Substitutions in a minibinder against an Alteribacter phosphodiesterase

A phenylalanine on a strand of the target stood out at this site, with several of the starting binder's aromatic rings gathered around it. The target was the RNA 2',3'-cyclic phosphodiesterase from Alteribacter, and the binder was a 70-residue miniprotein. Every structure and outcome here was predicted, and nothing was measured.

Target: MSHYFIAIPVPEKIVPPLLEAQEHFEADVRFKTVIHPDDFHITLLFFGGWDSAKRTKLWEELKTKLSKEESPALTLREISSFGRPAEPRVLWAGMSYSKPLMTLQKKIRDLAVRHEFPVEERPFTPHITLAKGYKGEKPLRRQNLSMELPEMGWDAEEVVLYEIHPHSSPRYKAVDRIILQ

Starting binder: MVVSLSKATSKAELKEFMEAYGFDFSEDASYEAAVALIAEVFDIDTDGYDLDDPEDFSDFIDFLAYDYFN

This is the structural model for those sequences.
């Protein structure tokens, strides 16, 4: 059974500073999982493994409802972490607040609820995961607990439906997309 | 339906939560097998987690919530 999620992909021009961040934190030796650059994304909704009819019904309505939705302007801000900062569970890139992005995510969330998909009660916190599962023998030093990124931005032009392939690298296959305005 | 992943306090409750997302576990699947499928889908290496320890379980749940549900 395949599993699916909806996300904003990261464009090529945004990849280099993310790769530099992975190098700065020595992610390949300090983390159990290093995200492949073709897999960088901002998750909007996890669909799960619902049968194709339920998934298709929601996705087709999303294509109709979002076809005139504004492309959010997004700007990288900082590298931070979830978990203990010196031994992070997740290393991620954050973004400046974007009201259009929050509006887009809320529309997706509200439609998912109407189609009886579960949605998480926690607030949406947009981020790009870079690495997961700290495995370093010693904690990160203070100077390696965070990193400021260049002020780079882009317009999120699309929302992609991804299929998860756990045994592939990259892991995520785009199976459809919605073009925003 | 609004749910809260952070309310899962056991492998059994996590399995029930993920069934709501359409995970199809076999009827006789152990809770360990269910957690293994969940970790595989979310690309989580569970080495170093003792999911019978409440602190480790809570930390694992927060990780799931932040990475794919947040």
């Amino acid at each position: 059974m395949s599993h699916y999620f909806i996300a904003i992909p990261v464009p090529e021009k945004i990849v280099p500073p993310l790769l530099e961040a992975q190098e700065h934190f020595e992610a390949d030796v300090r983390f159990k999982t290093v995200i492949h650059p073709d897999d960088f994304h901002i998750t909007l909704l996890f669909f799960g493994g619902w049968d194709s009819a339920k998934r298709t019904k929601l996705w087709e309505e999303l294509k109709t409802k979002l076809s005139k939705e504004e492309s959010p302007a997004l700007t990288l801000r900082e590298i931070s972490s979830f978990g203990r900062p010196a031994e992070p569970r997740v290393l991620w890139a954050g973004m400046s607040y974007s009201k259009p992005l929050m509006t887009l995510q809320k529309k997706i969330r509200d439609l998912a609820v109407r189609h009886e998909f579960p949605v998480e009660e926690r607030p949406f916190t947009p981020h790009i995961t870079l690495a997961k599962g700290y495995k370093g023998e010693k904690p990160l030093r203070r100077q390696n607990l965070s990193m400021e990124l260049p002020e780079m931005g882009w317009d999120a032009e699309e929302v992609v439906l991804y299929e998860i392939h756990p045994h592939s690298s990259p892991r995520y296959k785009a199976v459809d997309r919605i073009i925003l305005q | 339906m609004v749910v809260s992943l952070s309310k899962a306090t056991s492998k059994a409750e996590l399995k029930e939560f993920m069934e709501a997302y359409g995970f199809d576990f076999s009827e006789d699947a152990s809770y360990e097998a269910a957690v293994a499928l969940i970790a595989e889908v979310f690309d989580i290496d569970t080495d170093g987690y003792d999911l019978d320890d409440p602190e480790d379980f809570s930390d694992f749940i927060d990780f799931l919530a932040y990475d794919y549900f947040n």

Each mutant was compared with its parent sequence, the best design up to that point. Substitutions always refer to the binder and were discarded unless noted.

Y21K replaced a first-helix tyrosine that lay against that phenylalanine, target F46, and against P118. The predicted verdict was destabilizing for binding. Lysine still reached target P118 but lost F46, and the binder's strand lost backbone hydrogen bonds to target V119 and E121. The ring probably helped seat this whole edge.

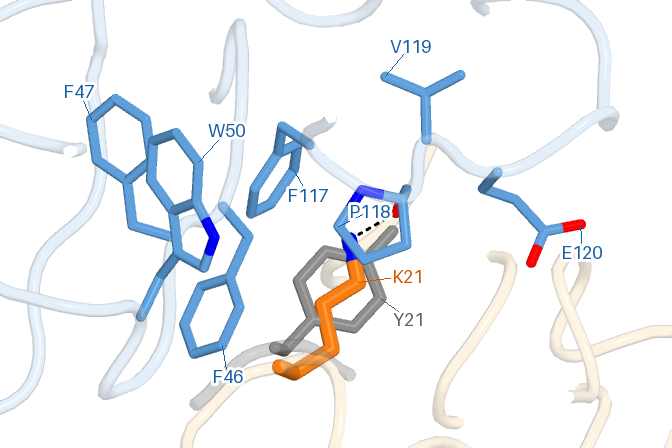
Y21K near target F46 and P118, with the old side chain gray, the new one orange and target residues blue. Throughout, dashed lines are the polar contacts of just the one model drawn; the text goes by what most predictions agree on, which may be fewer bonds.

Y66E changed a third-helix tyrosine resting on target F82. Computed against the parent sequence, the outcome was positive for binding. Glutamate kept that contact and formed a salt bridge with target R89, as did binder D62, while binder D67 gained hydrogen bonds to target H127. Negative charge likely suited the nearby arginine, and Y66E was carried forward.

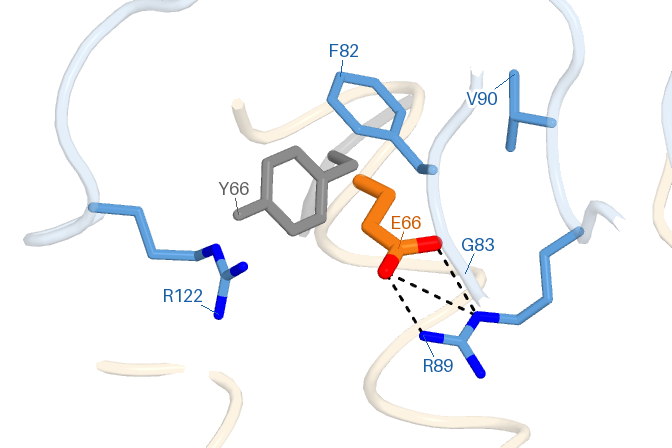
Y66E beside target F82 and R89.

D62E, E66Q, Y68F and N70R altered two partners of target R89, a tyrosine touching target F5 and Y172, and an asparagine bonded to target T125. The binder ended up with far worse predicted binding. Its E62 switched to target R122 and F68 found more packing, but Q66 had no salt bridge and R70 sat near target R122. Lost attraction and new repulsion may both have contributed.

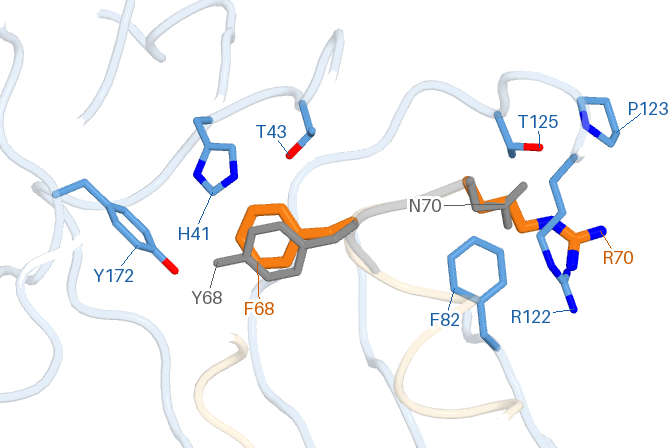
N70R and Y68F with target H41, R122, T125 and Y172.

V2G, D59Q, E66Q and D67Y changed a valine against target E121 and acids paired with target R89 and K132. Modelled binding went sharply down. Binder Y67 still hydrogen-bonded to target T129 and K132, but the acids' salt bridges vanished and the strand lost its pairing with target V119. Charge loss and a more flexible strand were both plausible causes.

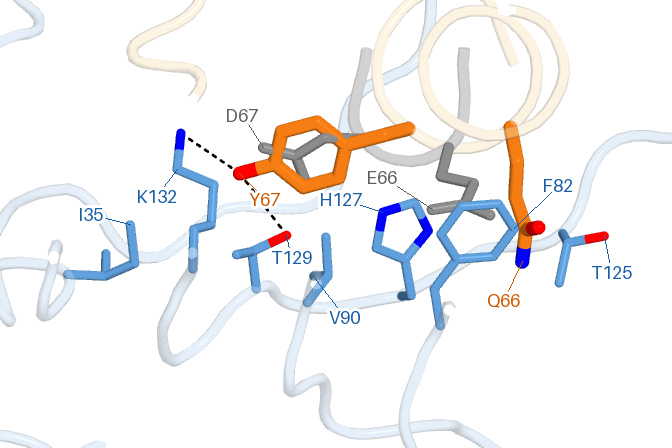
D67Y and E66Q among target F82, H127, T129 and K132.

A65Y enlarged a third-helix alanine touching target R122. With it in place, the binder was predicted to underperform the parent sequence. Tyrosine reached target E120 and bonded to the backbone of R122 and P123, but binder D67 lost its hydrogen bonds to target H127. The added bulk may have disturbed a more useful neighbor.

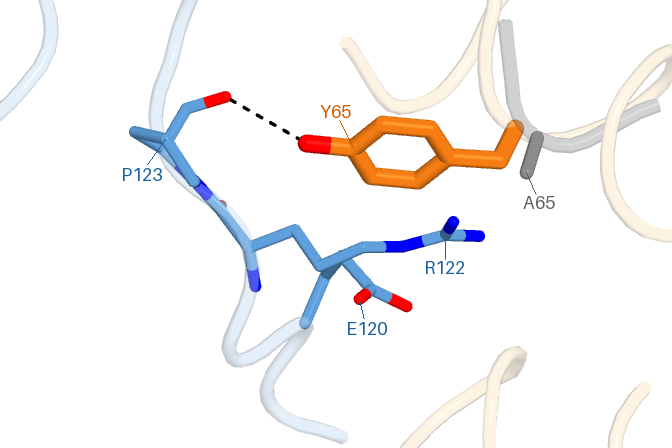
A65Y with target E120, R122 and P123.

V2I, S4D, A20L and D62E changed two residues against target E121, an alanine grazing target W50 and P118, and a partner of target R89. The computed verdict was stabilizing. Binder I2 kept its packing, L20 made a backbone hydrogen bond to target W50, and E62 paired with target R122. These gains perhaps outweighed placing D4 near the target's acidic E120 and E121. No substitution could be credited alone, and all four were carried forward.

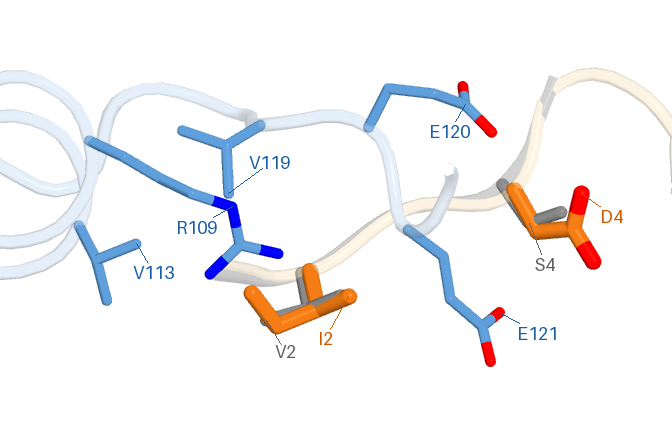
V2I and S4D near target V119, E120 and E121.

F17R, F42D, D67Y and N70Q replaced residues that respectively brushed target E120, lay on F46, bonded to H127, T129 and K132, and bonded to T125. The computed outcome was strongly negative for binding. The mutant could not be placed reliably on the target. Charging hydrophobic positions may have hurt, as may removing the acid at 67.

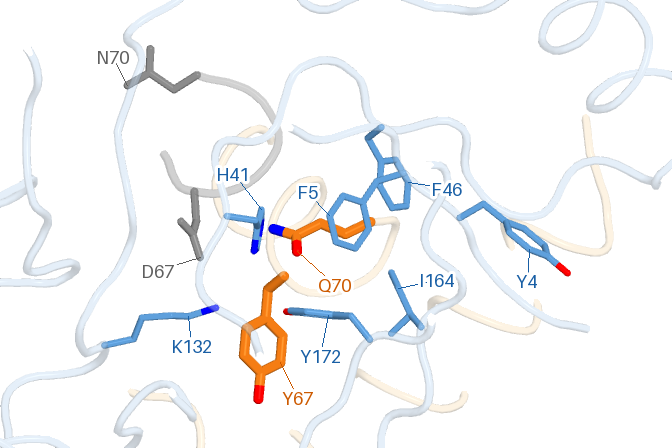
D67Y and N70Q laid onto the parent's pose, with target F5, H41, F46 and K132.

Y68A trimmed a tyrosine in the binder's tail that hydrogen-bonded to target Y172. In the prediction, the binder ended up binding about as well as before. Alanine only grazed target T43 and F46, and binder D67 lost its backbone bond to target H127. The tyrosine apparently contributed little overall, though the parent sequence was kept.

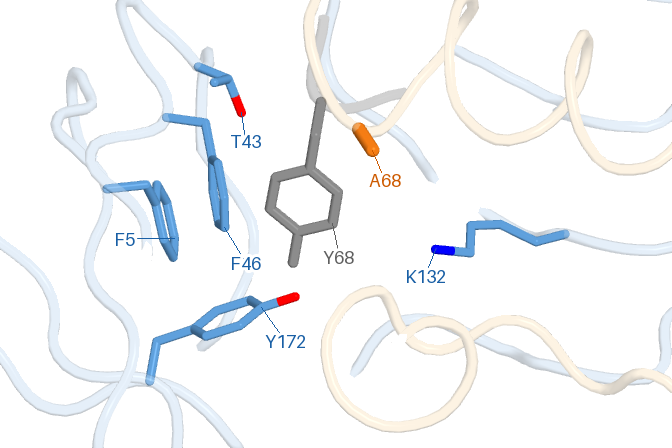
Y68A with target T43, F46 and Y172.

M1H, I2F, L5K and V41H altered three residues running along target F117 to E121 and a second-helix valine against target H3. Predicted binding dropped steeply. No dependable complex emerged, so contacts could not explain the loss.

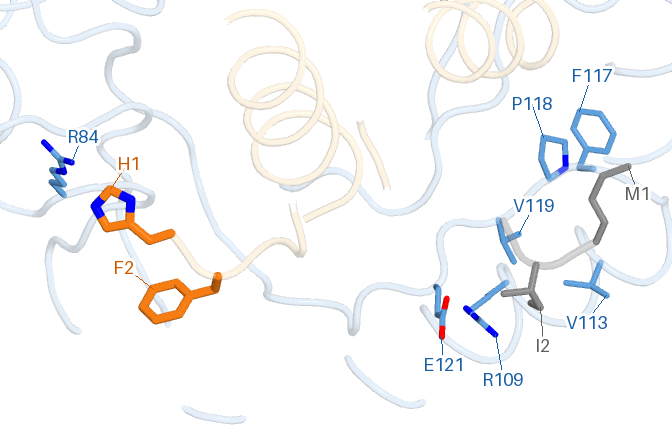
M1H and I2F superimposed on the parent's pose, near target F117, P118, V119 and E121.

F23D, D43G, F63E and F69H removed two rings on target F46, an acid paired with target R171, and binder F63's ring against target R89, V90, K132 and G133. With these in place, the binder fell far short of the parent sequence in the prediction. Its position became uncertain, plausibly because so much hydrophobic surface was gone.

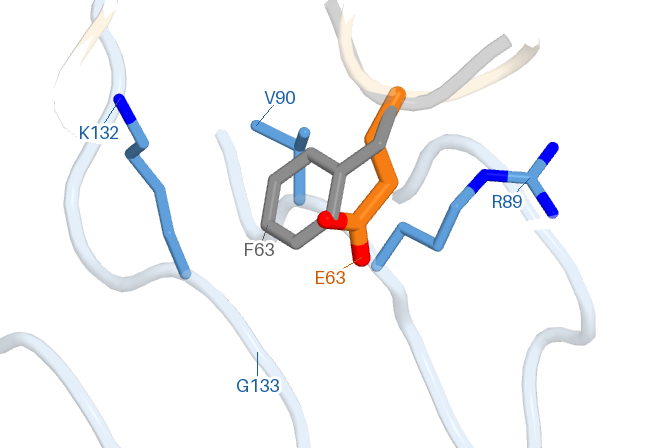
F63E laid onto the parent's pose, among target R89, V90, K132 and G133.

I2V, D43P, A65L and E66D changed residues that respectively met target E121, R171, R122, and both F82 and R89. The predicted verdict was strongly destabilizing, and no clear binding arrangement remained. Proline may have distorted the loop, while the shorter acid or bulkier leucine may have fitted poorly.

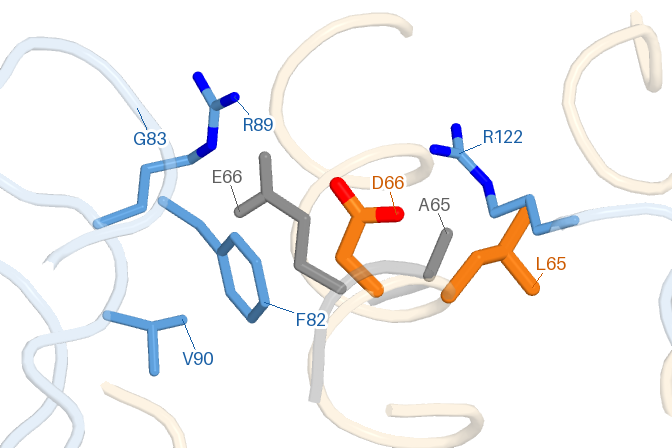
E66D and A65L overlaid on the parent's pose, with target F82, R89 and R122.

I2N, E19F, F42Y and D45W replaced residues that respectively lay against target E121, brushed W50, rested on F46 and held K32. The computed outcome was heavily negative for binding. The placement was too uncertain to read contacts from, so the cause remained unclear.

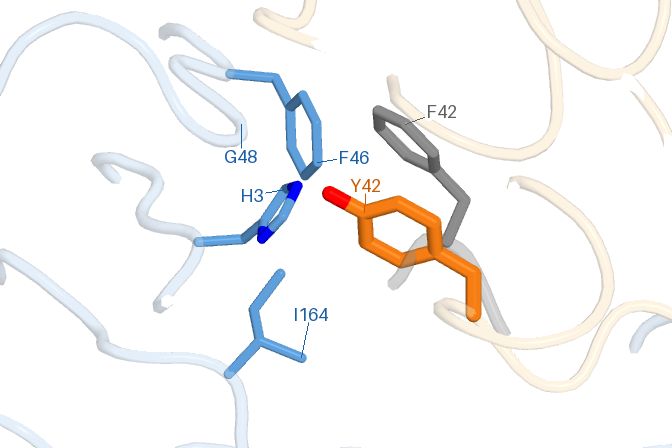
F42Y near target H3, F46 and I164.

S58D changed a third-helix serine with no lasting target contact. The binder ended up with worse predicted binding. Aspartate found no partner either, and despite some new packing elsewhere, binder L20, Y21 and D67 lost contacts with target W50, F46 and H127, respectively. The effect was presumably indirect.

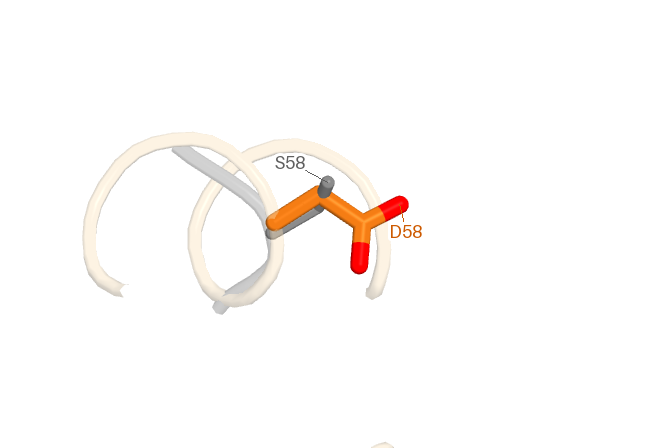
S58D, with no target residue close enough to draw.

I2M, Y21L, G22I and D43E altered the strand residue on target E121, the ring on target F46 and P118, a loop glycine near target G49, and the partner of target R171. Modelled binding fell a long way, leaving no trustworthy complex. Losing the ring or the glycine's backbone freedom could have contributed.

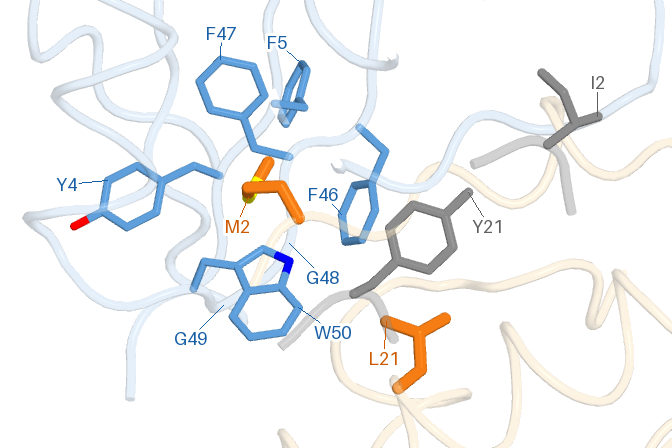
Y21L and I2M laid onto the parent's pose, near target F46, G49 and W50.

F23N, I44E, E66Q and F69Y changed two rings on target F46, a loop isoleucine grazing target K132, and the glutamate paired with target R89. With these in place, the binder was predicted to underperform the parent sequence by a wide margin. Its orientation was unresolved. Greater polarity around target F46 and the missing charge at 66 were plausible causes.

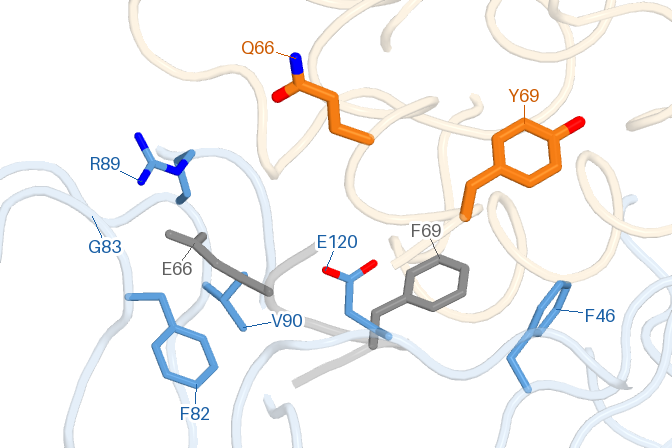
E66Q and F69Y superimposed on the parent's pose, with target F46, F82, R89 and E120.

D4H, L20D, G22H and D59W replaced an acid near target E120 and E121, the leucine bonded to target W50, a glycine near target G49, and a partner of target R89. The computed verdict was severely destabilizing. Binder H4 bonded to target E121 and H22 met target G49, but D20 lost the backbone bond and W59 merely leaned on target R89. The lost salt bridge and hydrogen bond may have outweighed the additions.

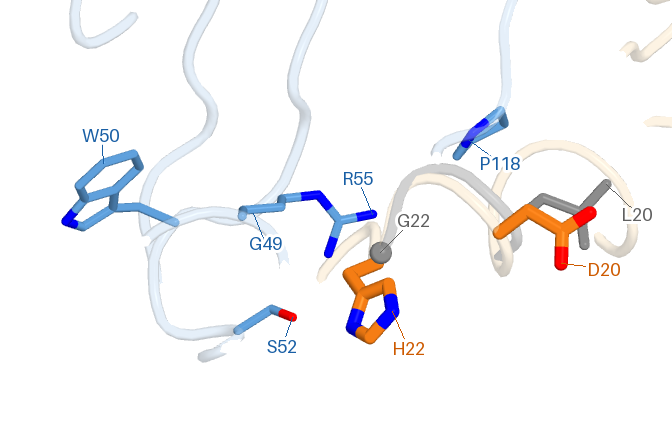
G22H and L20D with target G49, W50 and P118.

V3Y changed a strand valine that touched target P118 and paired with the backbone of V119 and E121. The computed outcome was negative for binding. Tyrosine kept all those contacts, while binder L20 lost its bond to target W50. The local contacts did not explain the decline.

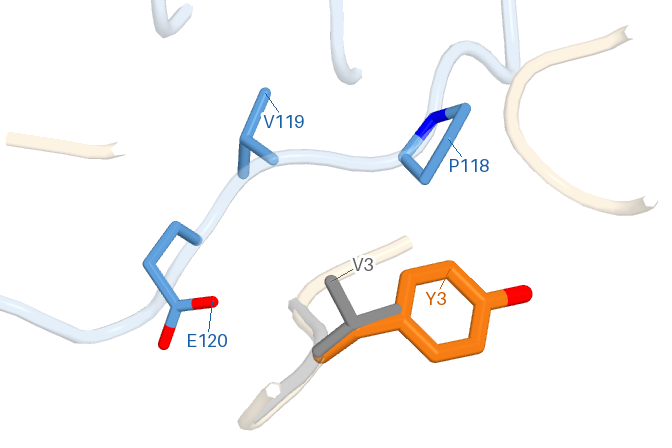
V3Y beside target P118, V119 and E120.

M18Q, A34L, L51F and Y68N altered three residues without persistent target contacts and the tyrosine bonded to target Y172. The binder ended up far worse in predicted binding. Its N68 only skimmed target T43 and F46, and its Y21 traded target F46 for W50 and F117. Since alanine was tolerated at 68, the other substitutions may have disturbed the binder's own packing, although asparagine was never tested alone.

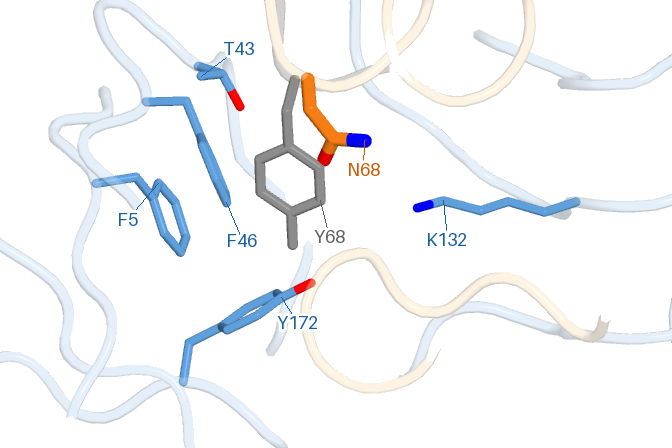
Y68N with target T43, F46 and Y172.

The best design overall carried V2I, S4D, A20L, D62E and Y66E. It was predicted to bind far better than the starting binder, with a confidently modelled interface.

Final binder: MIVDLSKATSKAELKEFMELYGFDFSEDASYEAAVALIAEVFDIDTDGYDLDDPEDFSDFIEFLAEDYFN

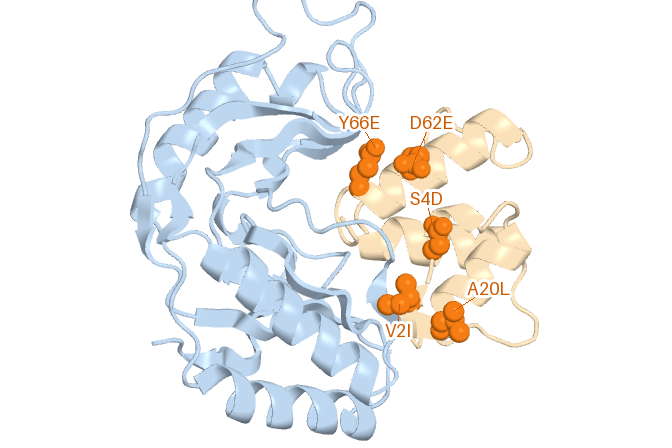
The final complex, with the target pale blue, the binder pale orange and the side chains that differ from the start as orange spheres.

The predictions favored a binder with an aromatic center and acids facing the target's basic residues. Binder Y21, F23, F42 and F69 surrounded target F46, and binder F63 covered target V90. Binder D59 and E66 paired with target R89, while binder D43, E62 and D67 paired with target R171, R122 and K132, respectively. A short hydrophobic strand joined the backbone of target F117 to E121. Single substitutions supported glutamate over tyrosine at 66 and tyrosine over lysine at 21, whereas evidence for the other rings and acids came from contacts and combined changes. The tyrosine at 68 appeared dispensable. The predictions argued against bulky tyrosine at 3 or 65, aspartate at 58, and combinations that stripped away the central rings or the paired acids.